# Swapping side chains in a minibinder against a bacterial CULT domain-containing protein

Target, a bacterial CULT domain-containing protein: MESDTEVAPDNTVRCAACGHDVTDRRLAIEVSGSHWHRCRNPAGWSFQIGCFSDAPGCSSDGSATDHATWFPGYAWCFAPCGSCGTHLGWWYLGRDTFVGLIVSRIR

Starting binder: LRELIKRLEEVLMDVVEEAKRKKMNSKDVVEAVEREIMKVLNKTDLSEKEKRKMLIDMLQRMPPGRFKYDKNN

Predicted complex (target, then binder):
Amino acid sequence: MESDTEVAPDNTVRCAACGHDVTDRRLAIEVSGSHWHRCRNPAGWSFQIGCFSDAPGCSSDGSATDHATWFPGYAWCFAPCGSCGTHLGWWYLGRDTFVGLIVSRIR
Amino acid sequence: LRELIKRLEEVLMDVVEEAKRKKMNSKDVVEAVEREIMKVLNKTDLSEKEKRKMLIDMLQRMPPGRFKYDKNN
């Protein structure tokens, strides 16, 4: 059903490249005291990521590693868009599972 | 193209796991990632510009964080 109600707010988070529904703003969580994290990878690229408890529209790349993780105690794996395969961020797998989505790659 | 990207992701992950075993710092890991990615790309018909763009794309897929051996210099 396209819409059961005419709810004005659109909470859907979508892949910026293809428009695929990825997650919902109501699934936003705080990790280490913040939803937003400005961080840098080992190659010198800076990201702003938002943390979500789940992203049903992302797939996972099977393999996970705990090496070089931003979130201590969590292994990571790639979180591509489930439709187009664009890299959207990383799954974090530990005591629980959450996903960090790159802000510039979602809309 | 999707199969190439999957292969490159596998290469990247393999280097990260090797870095853990060999206790490599971030600089050495990045250099190894660049080297191993370019080995795969150099077997393709991509232009040098396309190869460079793809290398950068793969480096951006490295997650935020530091390798625990970064203070070993």

All structures and binding outcomes here were predicted computationally, not measured.

## Alanine 19 to aspartate

The first candidate changed the binder's alanine 19 to aspartate, and predicted binding was greatly diminished. Ala19, in helix 1, had only grazed target His67. The variant could not be placed reliably on the target, so no contacts explained the loss.

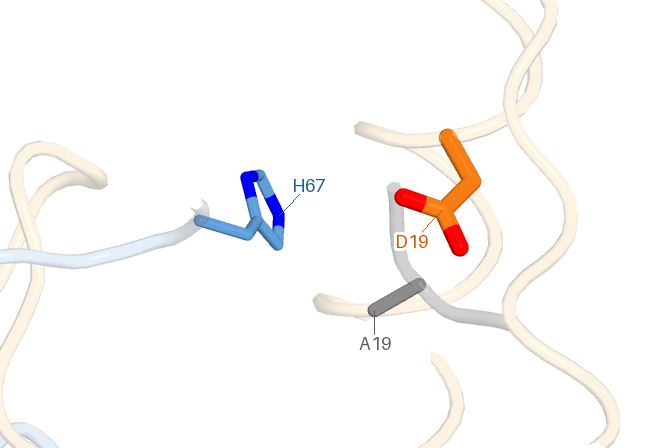
Alanine 19 to aspartate, overlaid on the earlier pose near target His67, with the old side chain gray, the new one orange and target residues blue. Dashes in these pictures mark polar contacts in a single prediction; only those that persist from model to model count as bonds in the text.

## Glutamate 9 to glutamine

In silico, glutamate 9 to glutamine improved affinity. Both side chains reached from helix 1 to target Phe78, but glutamine also hydrogen-bonded to target Asp61. A neutral amide can donate to a carboxylate that glutamate would repel, which probably explained the gain. This candidate became the working design.

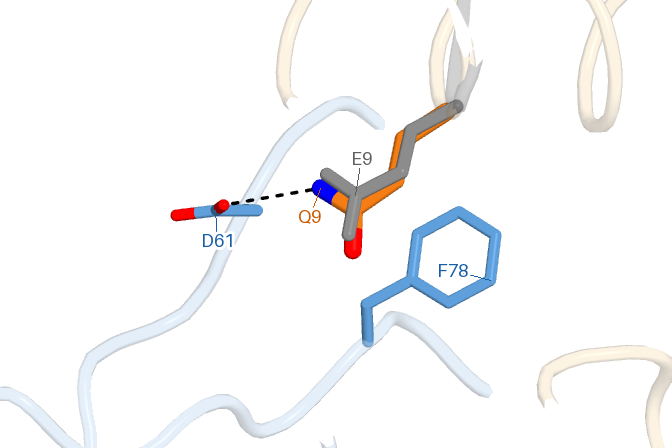
Glutamate 9 to glutamine, with target Asp61 and Phe78.

## Leucine 59 to lysine

Leucine 59 to lysine was predicted to leave the binder far better able to bind. This helix 3 position kept its backbone hydrogen bond to target Asn41 and its contact with target Ala43. Binder Ile5 newly met target Gly85, but that hardly explained so large a gain. The swap was carried forward.

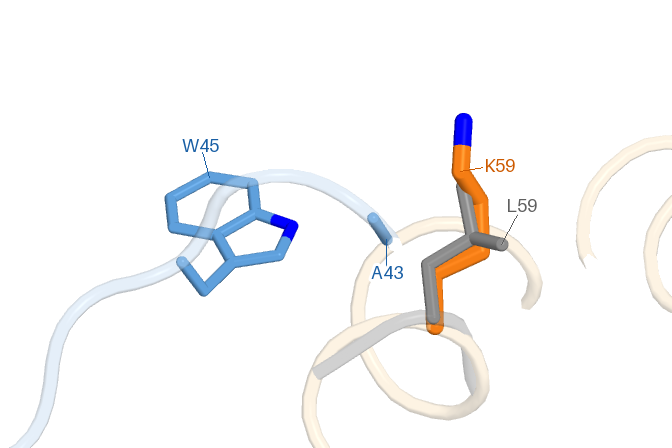
Leucine 59 to lysine, with target Ala43 and Trp45.

## Glutamine 9 to glutamate and glutamine 60 to methionine

Together, glutamine 9 to glutamate and glutamine 60 to methionine sharply lowered predicted affinity. Position 9 lost its hydrogen bond to target Asp61. In helix 3, Met60 still lay against target Trp45 and gained a backbone bond to target Asn41, but lost glutamine's bond to target Arg105. Either loss could have mattered, and both swaps were dropped.

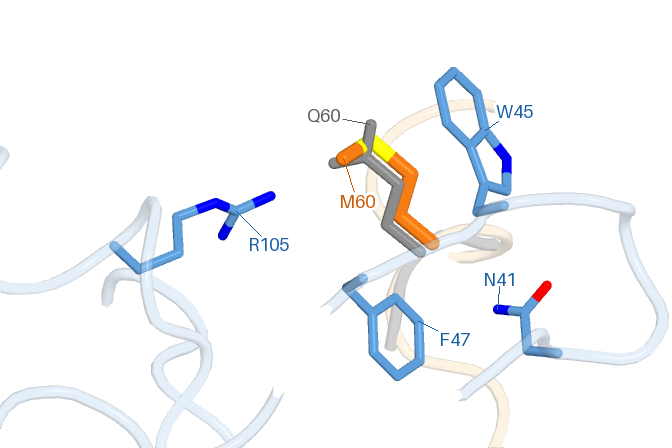
Glutamine 60 to methionine, with target Asn41, Trp45, Phe47 and Arg105.

## Isoleucine 5 to glycine and arginine 61 to leucine

Here isoleucine 5 to glycine and arginine 61 to leucine greatly reduced computed binding. Gly5, in helix 1, no longer reached target Gly85. Leu61, in helix 3, stayed against target Phe78 and His87 but lacked arginine's hydrogen bond to the Gly85 backbone. This rejected candidate could not separate the two effects.

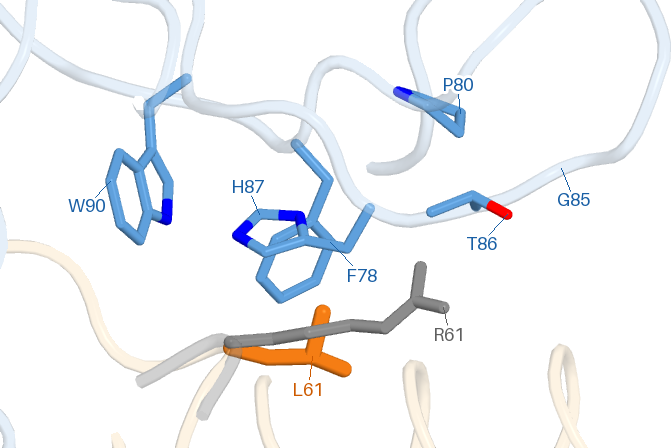
Arginine 61 to leucine, with target Phe78, Gly85, His87 and Trp90.

## Glycine 65 to leucine

Glycine 65 to leucine was predicted to strongly disfavor complex formation. The glycine, in the loop after helix 3, had formed a backbone hydrogen bond with target Ala68. Leucine lost that bond while touching target Pro42, Ala68 and Trp76. Its bulk may have displaced the loop, and the glycine stayed.

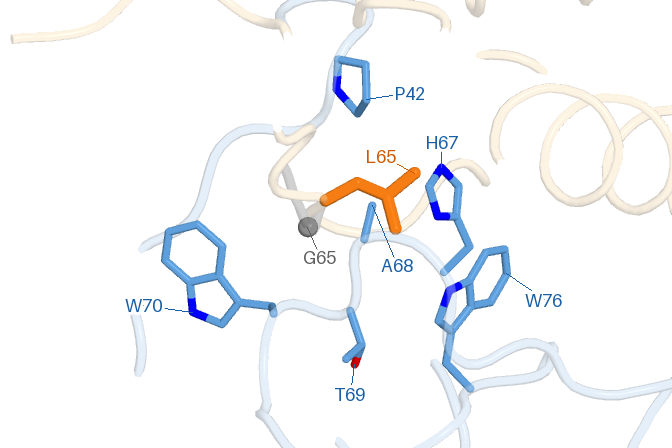
Glycine 65 to leucine, with target Pro42, Ala68 and Trp76.

## Arginine 2 to serine and lysine 59 to arginine

The next candidate paired arginine 2 to serine with lysine 59 to arginine, and predicted binding was enhanced. Position 2, in helix 1, lost a faint contact with target Ser83. Arg59 kept the backbone bond to target Asn41 but left target Ala43, while binder Pro64 reached target Phe47. Neither swap could be credited alone, and both entered the working design.

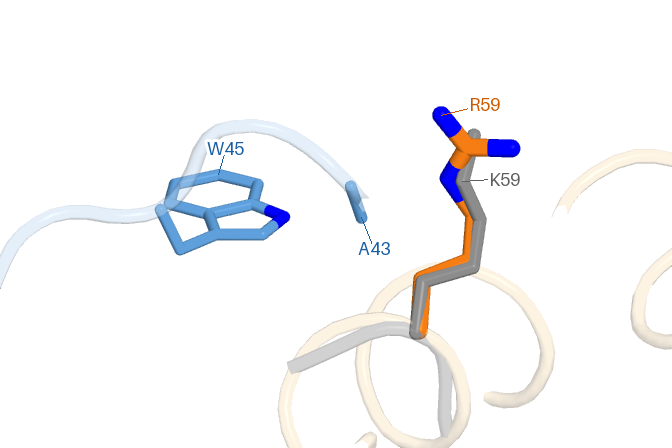
Lysine 59 to arginine, with target Ala43 and Trp45.

## Glycine 65 to serine

With glycine 65 to serine, modelled affinity fell far below that of the working design. The position's backbone bond moved from target Ala68 to target Arg40, and binder Phe67 lost contact with target His67. Since small serine and bulky leucine both fared badly, the loop probably needed glycine's compactness or backbone freedom.

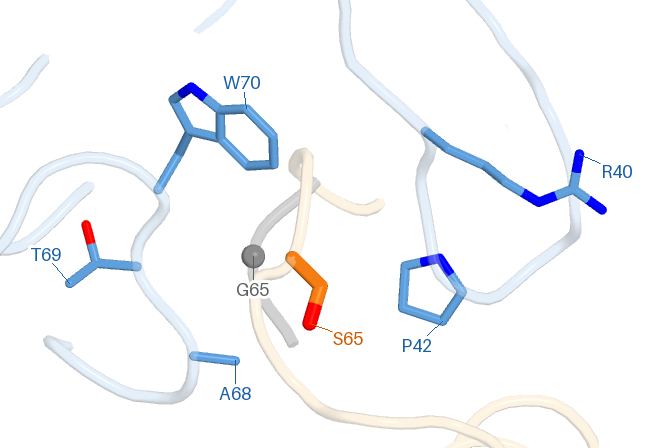
Glycine 65 to serine, with target Arg40, Pro42 and Ala68.

## Isoleucine 5 to alanine

Isoleucine 5 to alanine was expected to leave the binder much less able to bind. Isoleucine's slight contact with target Gly85 disappeared, as did binder Arg61's hydrogen bond to that residue. Ile5 was kept, and may have mattered by holding the arginine in place.

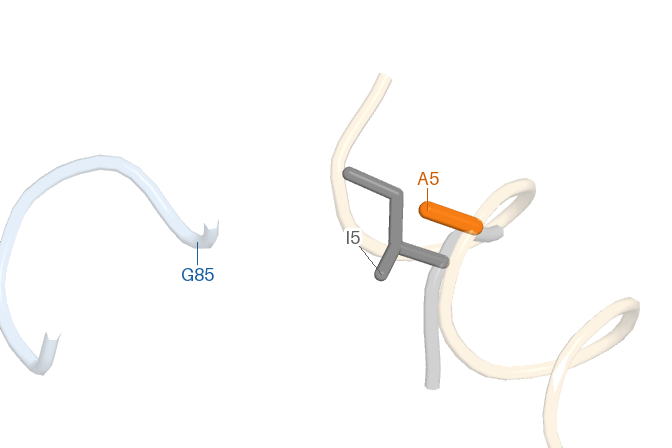
Isoleucine 5 to alanine, with target Gly85.

## Valine 30 to serine

Valine 30 to serine lowered predicted affinity steeply and was discarded. From helix 2, valine had rested on target Pro42, whereas serine only brushed it and target Ala43. Binder Arg61 and Gly65 also lost hydrogen bonds to the target. A small polar side chain apparently covered the nonpolar proline ring poorly.

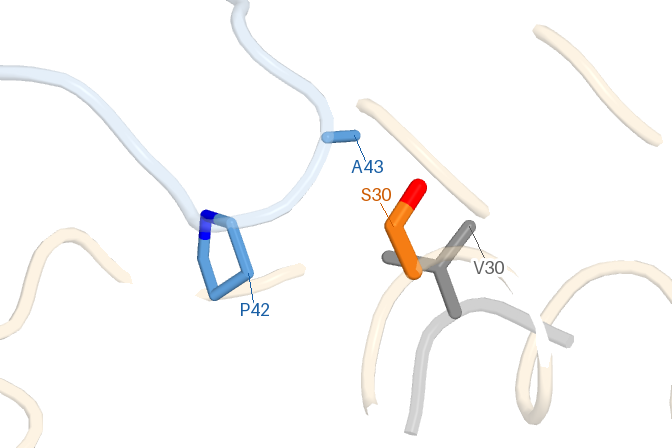
Valine 30 to serine, with target Pro42 and Ala43.

## Phenylalanine 67 to leucine

Here phenylalanine 67 to leucine lowered computed binding. The binder's loop phenylalanine had spanned target Pro42, His67 and Ala68, while leucine retained only a glancing contact with Pro42. Hydrophobicity alone seemed insufficient without the broad aromatic ring, so phenylalanine stayed.

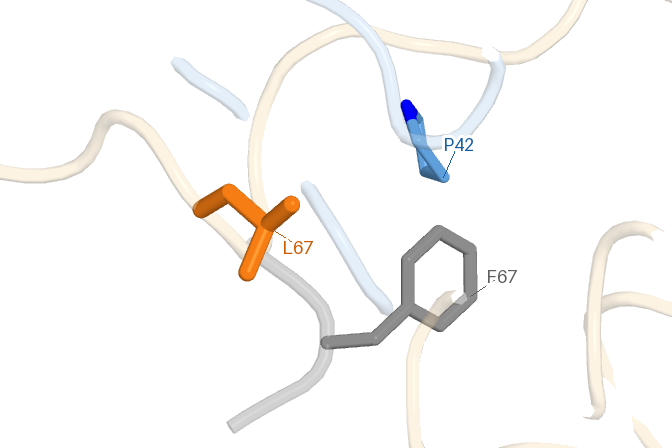
Phenylalanine 67 to leucine near target Pro42, with the old binder overlaid on the new pose.

## Arginine 61 to leucine

On its own, arginine 61 to leucine was predicted to strongly disfavor the complex. Leucine preserved the contacts with target Phe78 and His87 and the backbone bond to target Trp90, but could not hydrogen-bond to target Gly85. This swap, again rejected, was thus enough for a large loss without any change at position 5.

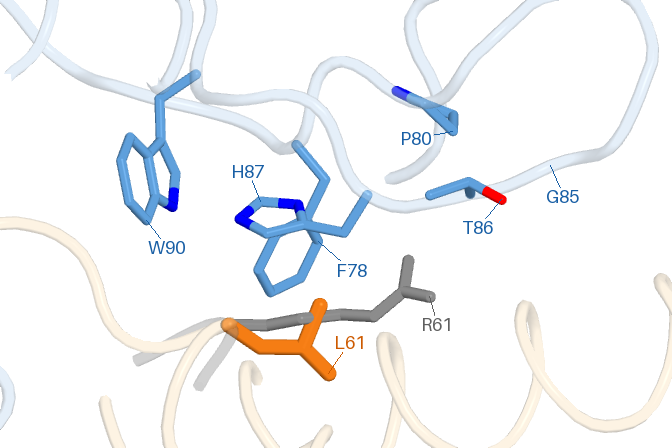
Arginine 61 to leucine, with target Phe78, Gly85, His87 and Trp90.

## Arginine 61 to lysine

Arginine 61 to lysine was examined next, and it greatly diminished predicted binding. Lysine kept the positive charge and the contacts leucine had kept, yet it too missed the target Gly85 backbone. Arginine's longer reach and flat, hydrogen-donating guanidinium group probably mattered more than charge alone, and it was retained.

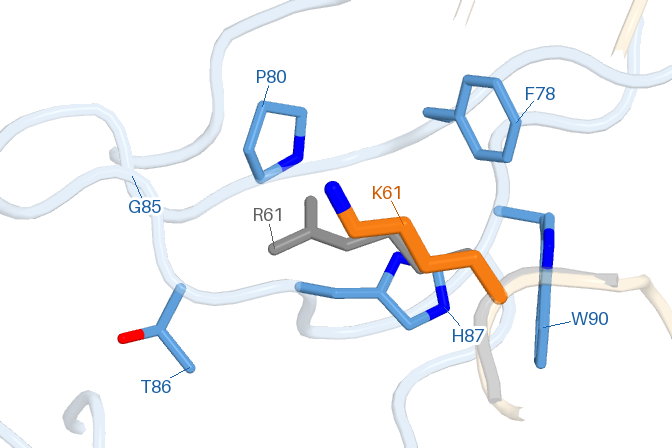
Arginine 61 to lysine, with target Phe78, Gly85, His87 and Trp90.

## Tyrosine 69 to glycine

In silico, the tyrosine 69 to glycine variant was about on par with the working design. Removing this loop side chain ended its contact with target His67, which evidently contributed little. The swap was not adopted.

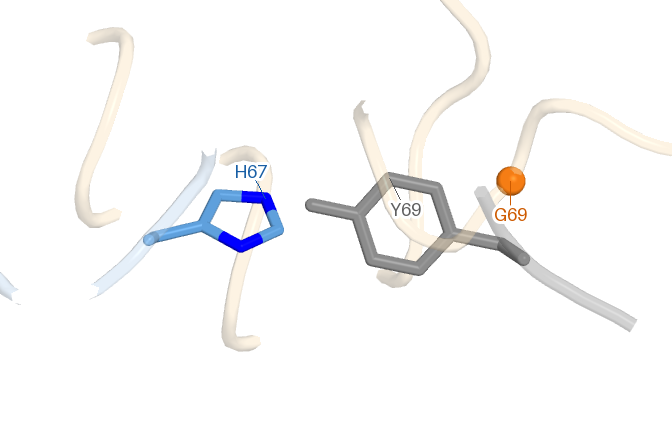
Tyrosine 69 to glycine, with target His67.

## Isoleucine 5 to tyrosine

Isoleucine 5 to tyrosine was predicted to leave the binder less able to bind. Tyrosine found no lasting target contact, and binder Arg61 lost hold of target Phe78 and Gly85. With both smaller and larger replacements disturbing the arginine, isoleucine's shape seemed to matter, and it stayed.

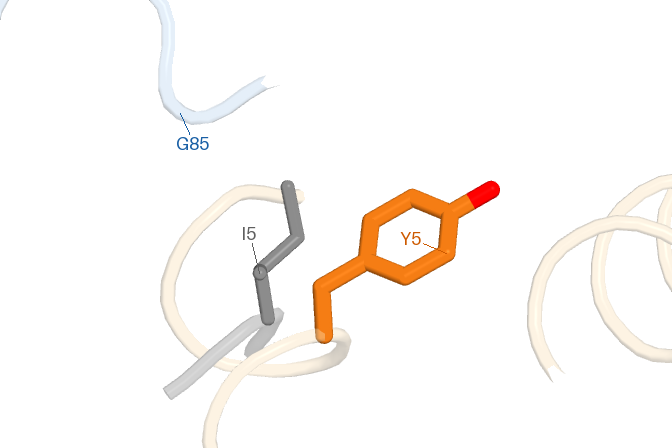
Isoleucine 5 to tyrosine, with target Gly85.

## Valine 16 to isoleucine and arginine 61 to aspartate

Combining valine 16 to isoleucine with arginine 61 to aspartate drastically lowered predicted affinity. Val16, in helix 1, had lain against target His67 and Trp76, but this rejected candidate gave no dependable structure to compare. Earlier results made the loss of Arg61 a plausible cause, although Ile16 was never tested alone.

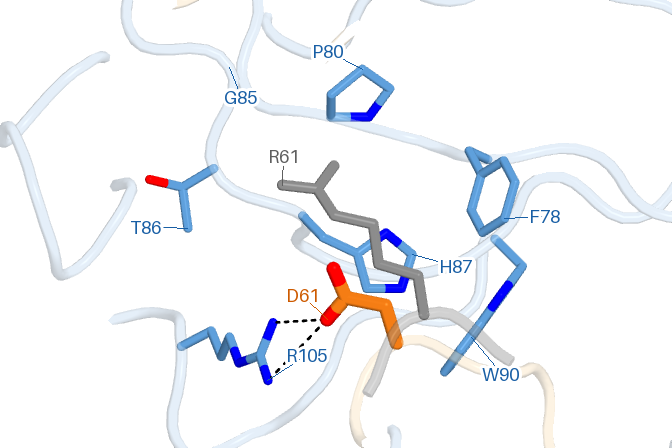
Arginine 61 to aspartate, with target Phe78, Gly85, His87, Trp90 and Arg105.

## Glutamate 17 to asparagine

Here glutamate 17 to asparagine kept computed binding roughly steady. Both residues hydrogen-bonded from helix 1 to target Thr65, suggesting that this contact did not need a charge. The working design kept glutamate.

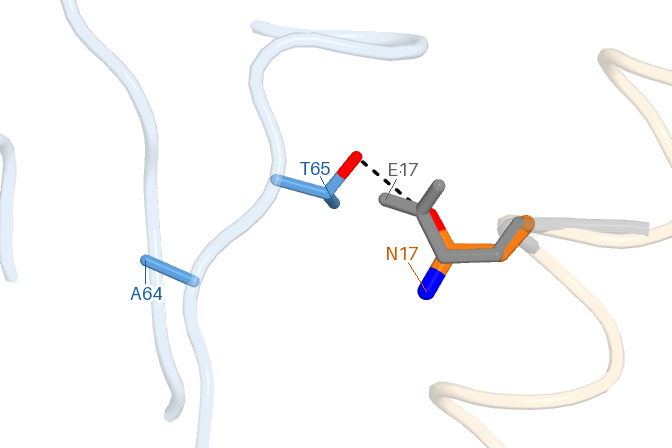
Glutamate 17 to asparagine, with target Ala64 and Thr65.

## Alanine 19 to glutamine and methionine 62 to isoleucine

Alanine 19 to glutamine with methionine 62 to isoleucine was predicted to disfavor complex formation. Gln19 gained a hydrogen bond to target His67, but neighboring binder Lys20 lost its salt bridge to target Asp66. In the loop, Ile62 kept methionine's contacts with target Asn41 and Pro42. Neither swap was isolated, and neither was kept.

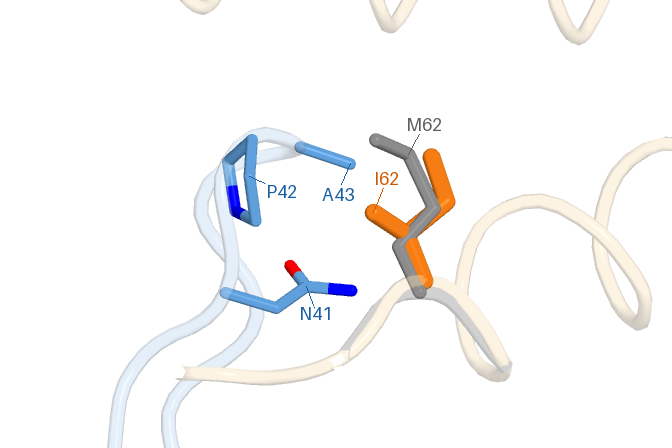
Methionine 62 to isoleucine, with target Asn41, Pro42 and Ala43.

## Glutamine 9 to alanine

Glutamine 9 to alanine greatly diminished predicted binding and was set aside. Alanine still touched target Phe78 but could not hydrogen-bond to target Asp61. As with glutamate, contact with the ring apparently could not replace that bond.

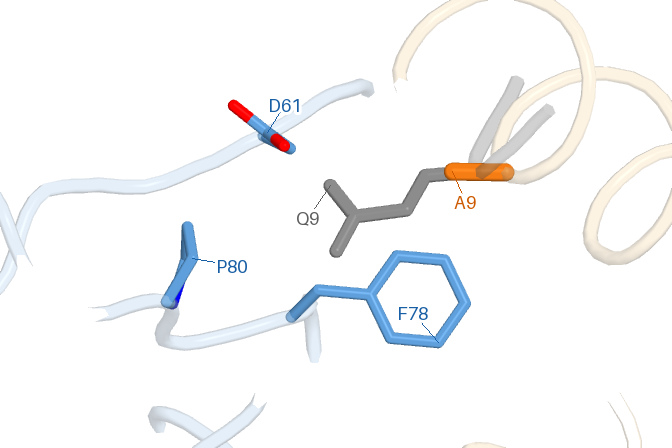
Glutamine 9 to alanine, with target Asp61, Phe78 and Pro80.

## The resulting design

The best design carried Ser2, Gln9 and Arg59. It was predicted to bind far better than the starting binder, with a confidently modelled interface.

Final binder: LSELIKRLQEVLMDVVEEAKRKKMNSKDVVEAVEREIMKVLNKTDLSEKEKRKMLIDMRQRMPPGRFKYDKNN

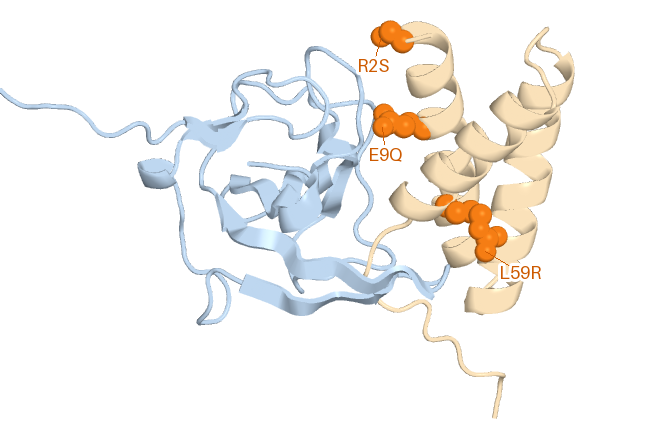
The final complex, with the target pale blue, the binder pale orange and side chains that differ from the start as orange spheres.

## What the predictions favored

The predictions favored a neutral hydrogen-bond donor, glutamine, at binder position 9, facing target Asp61. They favored arginine at 61, lying along target Phe78 and His87 and bonding to the Gly85 backbone, apparently supported by isoleucine at 5. Target Pro42 was best covered by nonpolar valine at 30 and aromatic phenylalanine at 67, and the binder's loop needed glycine at 65. Position 59 did better with a long, positive side chain than with leucine, for reasons the contacts left unclear.

Binder Leu12, Met13, Pro63 and Pro64 also covered the target's aromatic residues, but were never varied. Positions 17 and 69 tolerated the swaps tried. The predictions argued against aspartate at 19, a side chain at 65, trimming positions 5, 9, 30 or 67, and replacing Arg61, even with lysine.